The starting design was an antibody Fv, with heavy (HC) and light (LC) variable domains, seated by its HC loops against the strands and adjoining loops of the target, Modifier of suppressor tRNAs.

Target: MYDVKRVIEICEEAYEKVEVVDMGNYTKIKTFYTKVCFFDEPCEMVCEYIVGVMESGIVVTRFKDKRMMVFKTIEEFSYWVGA

Starting design: VH: EVKLEESGGGLVQPGGSMKLSCAASGFLLIFLNMDWVRQSPEKGLEWVAEIEPEELGGAIHYAESVKGRFTVSRDDSKSSVYLQMNSLRAEDTGIYYCSGSGLDYWGQGTLVTVSA VL: QVVLTQSPGIMSASPGEKVTITCSASSSVYQIYWFQQKPGTSPKLWIYSTSKLASGVPARFRGSGSGTSYSLTISRMEAEDAATYYCQQDKGGLITFGGGTKLEIK

All structures and binding effects described here were predicted, not measured. Binder residues are marked HC or LC and numbered sequentially along each chain; unmarked residues belong to the target.

CDR-H1 supplied a hydrophobic surface, with HC F27 and HC F31 sharing M54 and V59, and HC L32 resting on M68. HC L56 lay against T61 and F63. Salt bridges joined HC E55 to K28, HC E50 to K66 and HC D104 to R67. This design was the first baseline.

## Trial 1: HC F31R

HC F31R was predicted to weaken binding and was dropped. The phenylalanine had covered Y26, I50, G52, M54 and V59, whereas the arginine variant could not be placed reliably. This largely nonpolar patch probably offered little compensation for burying a charge.

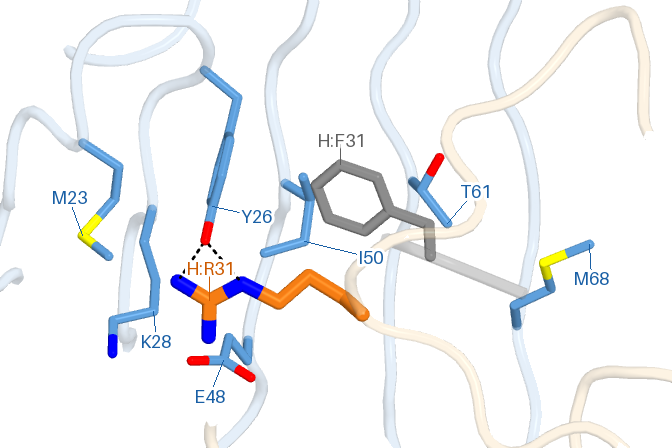
HC F31R near target Y26, I50 and T61, with the old side chain gray, the new one orange and target residues blue. The close-ups each come from a single predicted structure, whose polar contacts are dashed; the discussion ignores those that don't recur across predictions.

## Trial 2: HC G58L and D104N

Combining HC G58L with HC D104N lowered predicted affinity, and neither was kept. The glycine had made no stable target contact, while the aspartate had paired with R67. The new pose was uncertain. Lost charge pairing or added bulk in CDR-H2 could have been responsible.

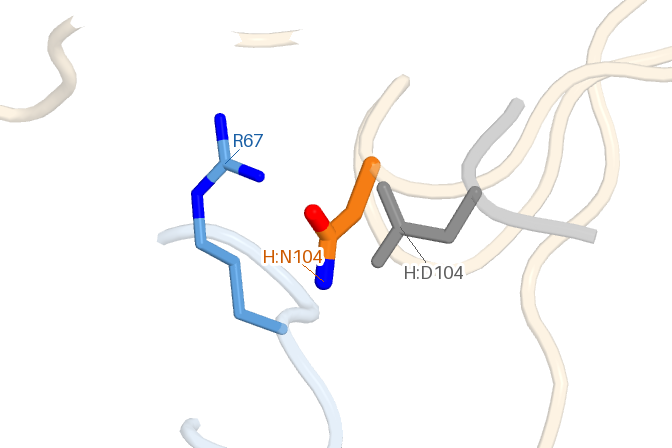
HC D104N beside target R67.

## Trial 3: HC I30F

HC I30F was predicted to be neutral and was not adopted. The ring lay against Y26, as isoleucine had, while HC L28 lost contact with M54. The larger side chain found no new partner.

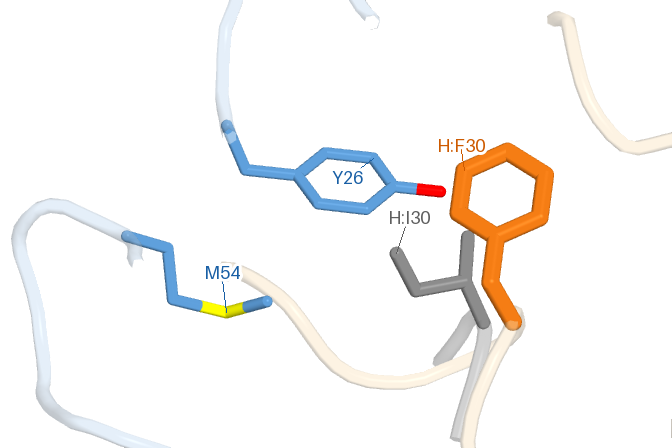
HC I30F with target Y26 and M54.

## Trial 4: LC I95Q

With LC I95Q, predicted affinity hardly moved, so the baseline stood. Isoleucine had no consistent target contact, and glutamine only grazed K66, suggesting a peripheral position in CDR-L3.

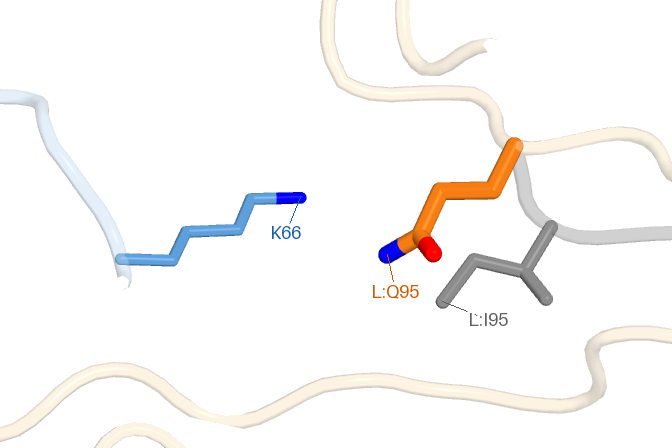
LC I95Q near target K66.

## Trial 5: HC S101F and Y105F

HC S101F together with HC Y105F was less likely to bind, by the model, and was discarded. The serine had hydrogen-bonded to the M68 backbone, and the tyrosine had brushed the same residue. No dependable pose emerged. Both changes removed a hydroxyl, but only the serine had shown a hydrogen bond to the target.

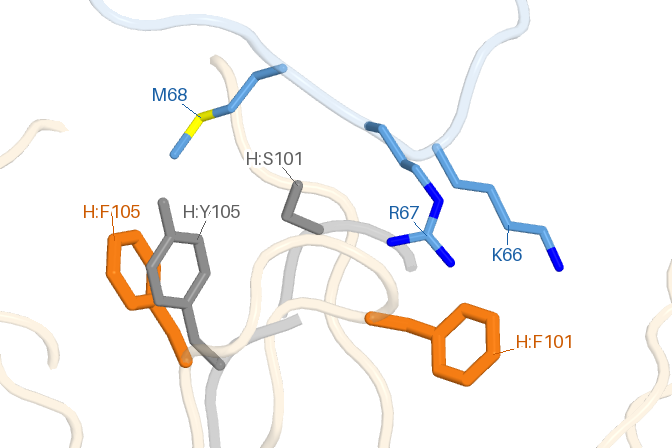
HC S101F and HC Y105F laid onto the earlier pose, near target K66, R67 and M68.

## Trial 6: HC S101V

HC S101V alone was predicted to be deleterious and was set aside. Valine is much smaller than phenylalanine, yet the pose was again unresolved. Neither side chain can hydrogen-bond to the M68 backbone, which suggested that the serine's hydroxyl mattered, perhaps along with its compactness.

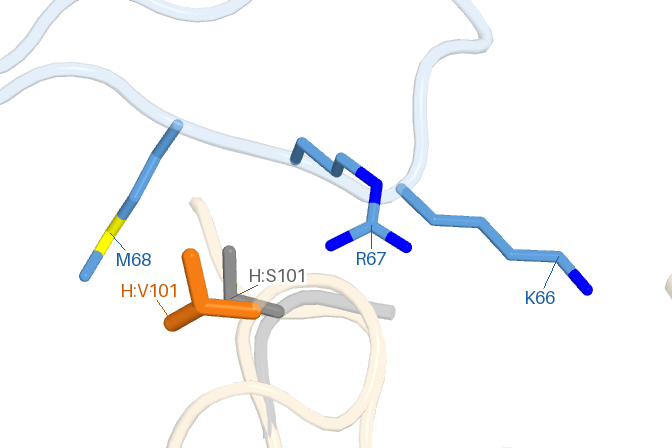
HC S101V laid onto the earlier pose, near target K66, R67 and M68.

## Trial 7: HC F27N

HC F27N was predicted to strengthen binding and entered the baseline. Phenylalanine had contacted M54, V59, M68 and V70; asparagine only skimmed M54, and HC L28 shifted from M54 to M68. The reduced contact did not explain the gain, although removing the ring may have let CDR-H1 settle more comfortably.

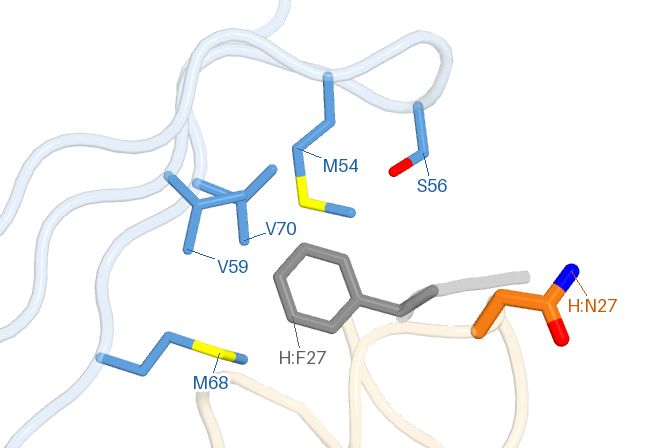
HC F27N with target M54, V59, M68 and V70.

## Trial 8: LC S49E

LC S49E left predicted affinity about the same and was not retained. Where serine had no lasting contact, glutamate formed a salt bridge with R62 but also approached D65. Attraction and repulsion may have cancelled.

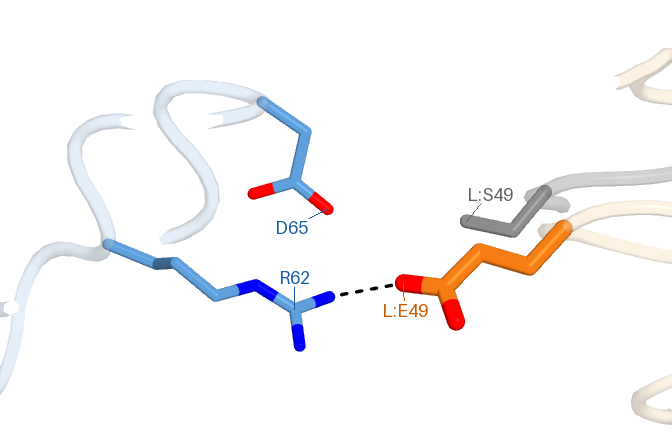
LC S49E near target R62 and D65.

## Trial 9: HC I30F and S101E

Pairing HC I30F with HC S101E sharply decreased predicted affinity, and both were dropped. The isoleucine had contacted Y26 and M54, and the serine the M68 backbone; the variant had no trustworthy pose. Since HC I30F had been tolerated on an earlier baseline, suspicion fell on the glutamate, which is longer than serine and normally cannot donate a side-chain hydrogen bond.

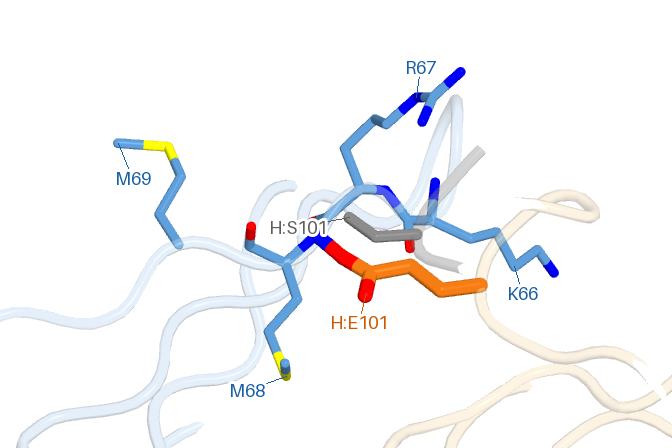
HC S101E near target K66, R67, M68 and M69.

## Trial 10: HC I30L

HC I30L made no appreciable difference to predicted binding, and isoleucine stayed. Leucine kept the contact with Y26 but not with M54. Like phenylalanine before it, it suggested that several hydrophobic shapes could serve against Y26.

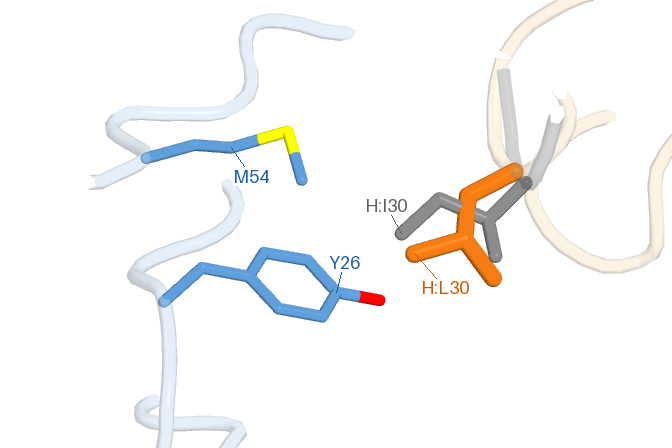
HC I30L with target Y26 and M54.

## Trial 11: HC L32Y

HC L32Y made the design far less likely to bind, by the model, and was rejected. Leucine had nestled against M68, but with tyrosine the binder's position became uncertain. The site may have lacked room for a rigid ring or a partner for its hydroxyl.

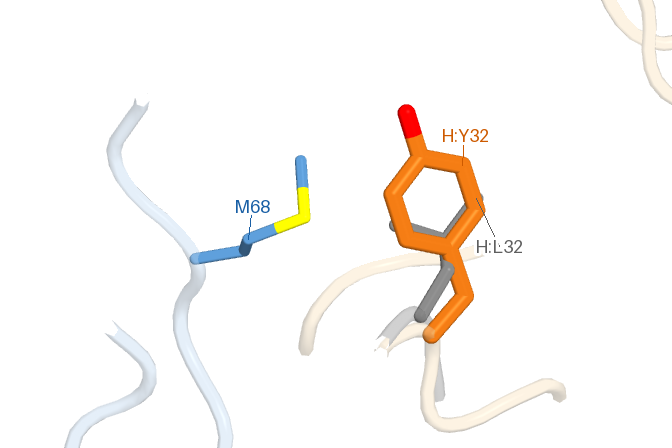
HC L32Y beside target M68.

## Trial 12: HC E55D and L56F

HC E55D with HC L56F increased predicted affinity, and both were carried forward. Glutamate had paired with K28 and hydrogen-bonded to Y26. Aspartate gave up that hydrogen bond but bridged K28 and K30 and touched I50. Leucine had contacted T61, F63 and K66, while phenylalanine spread across C47, Y49, I50, T61, R62 and F63, a strand surface suited to a flat ring. Better charge pairing and broader packing were both plausible causes, but their shares could not be separated.

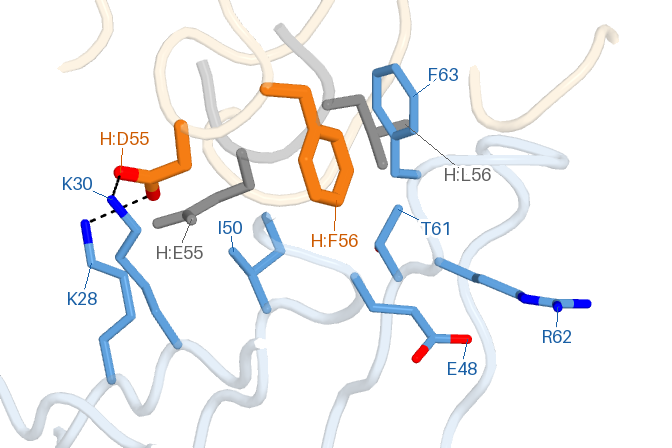
HC L56F and HC E55D near target K28, K30, I50, T61 and F63, with the old binder laid onto the new pose.

## Trial 13: HC D55Q

The model judged HC D55Q deleterious, so aspartate remained. Glutamine still touched I50 but lost the salt bridges to K28 and K30, and HC F31 also lost contact with I50. The neighboring lysines appeared to favor a negative charge over a neutral amide.

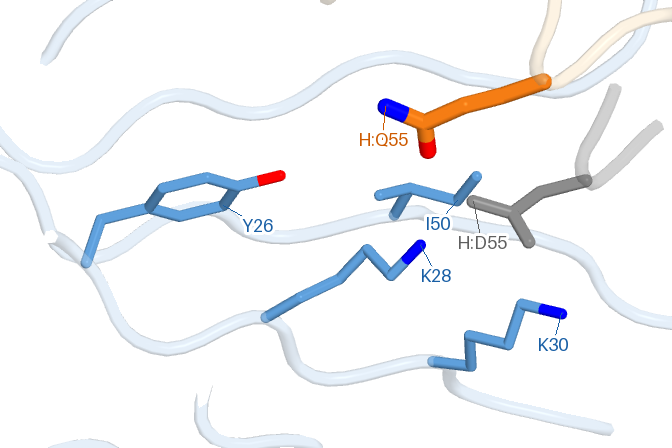
HC D55Q with target Y26, K28, K30 and I50.

## Trial 14: HC G26Q

HC G26Q was predicted to be beneficial and joined the baseline. Glycine had grazed M54 and glutamine made no persistent contact, so the effect was presumably indirect. HC G102 gained a hydrogen bond between its backbone and that of K66, HC F56 reached E48, and HC L28 moved from V59 to M54. Meanwhile HC E52 lost a salt bridge to K66, and HC Y105 left M68.

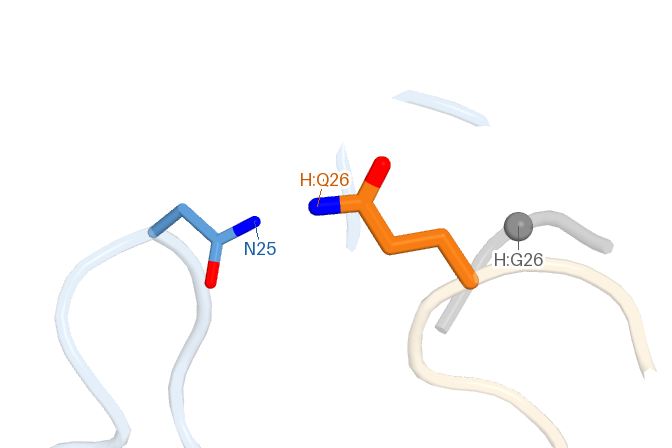
HC G26Q near target N25.

## Trial 15: HC N33A and G102N

Predicted binding weakened with HC N33A and HC G102N, and neither was kept. Alanine preserved the contact with K66. The new asparagine hydrogen-bonded to the D65 backbone and engaged R67, but glycine's backbone bond to K66 disappeared. HC E52 regained its salt bridge, while HC L28 lost M54 and HC F31 lost V51. The additions apparently did not repay the losses, though neither change could be blamed individually.

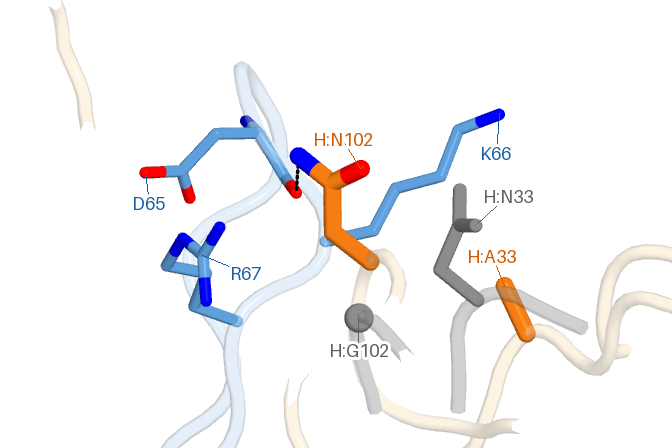
HC G102N and HC N33A near target D65, K66 and R67.

## Trial 16: HC E52D

HC E52D decreased predicted affinity and was discarded. Unlike glutamate in the baseline, aspartate formed a salt bridge with K66, but the backbone bond between HC G102 and K66 was lost. As in the preceding trial, that exchange seemed unfavorable.

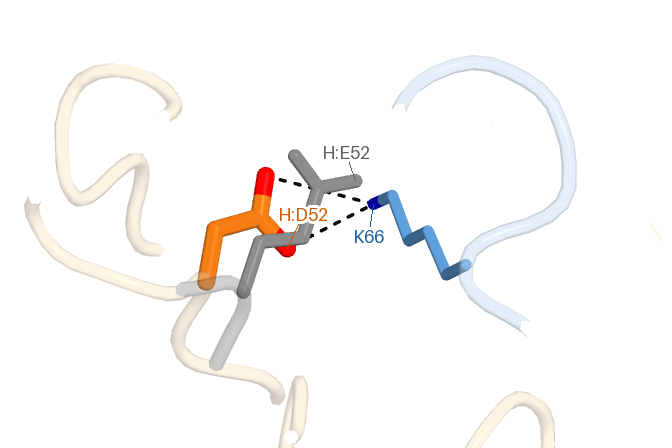
HC E52D beside target K66.

## Trial 17: LC I32V

By the model, LC I32V was neutral, and the baseline was unchanged. Neither side chain held contact with the target, so trimming this CDR-L1 residue probably mattered little.

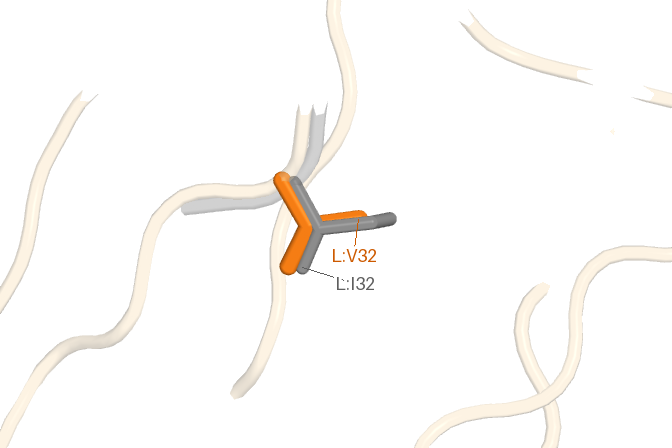
LC I32V, with no target residue close enough to be drawn.

## The final design

The best design came from trial 14 and carried HC G26Q, HC F27N, HC E55D and HC L56F. It was far more likely to bind than the start, by the model, although confidence in its interface was moderate.

Final design: VH: EVKLEESGGGLVQPGGSMKLSCAASQNLLIFLNMDWVRQSPEKGLEWVAEIEPEDFGGAIHYAESVKGRFTVSRDDSKSSVYLQMNSLRAEDTGIYYCSGSGLDYWGQGTLVTVSA VL: QVVLTQSPGIMSASPGEKVTITCSASSSVYQIYWFQQKPGTSPKLWIYSTSKLASGVPARFRGSGSGTSYSLTISRMEAEDAATYYCQQDKGGLITFGGGTKLEIK

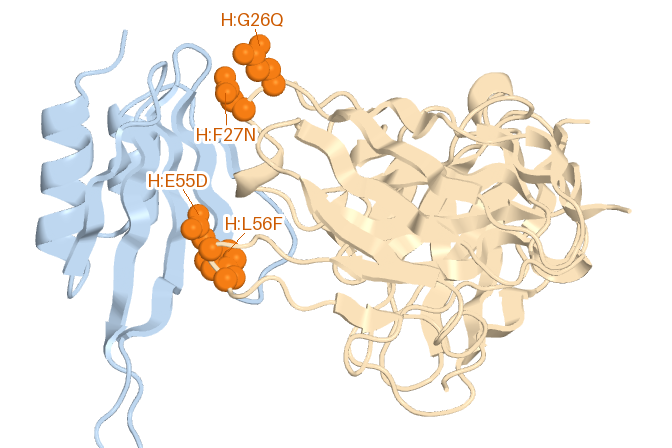
The final complex, with the target pale blue, the binder pale orange and side chains differing from the start as orange spheres.

The predictions favored a heavy-chain interface combining hydrophobic packing with well-placed polar groups. HC F31 covered the patch around I50, M54 and V59, HC L32 fitted against M68, and HC F56, tested only alongside HC E55D, lay across the strands near T61 and F63. HC position 30 accepted several hydrophobic residues, while HC position 27 preferred asparagine to phenylalanine, and HC position 26 glutamine to glycine.

Acidic side chains met the target's positive charges: HC D55 at K28 and K30, HC E50 at K66 and HC D104 at R67, with only the first tested in isolation. Small residues, HC S101 and HC G102, hydrogen-bonded to the backbone of the K66–M68 loop. The predictions argued against arginine at HC position 31, tyrosine at HC position 32, neutralizing HC D55, replacing HC S101 with larger residues, and gaining a salt bridge at the expense of the backbone bond to K66.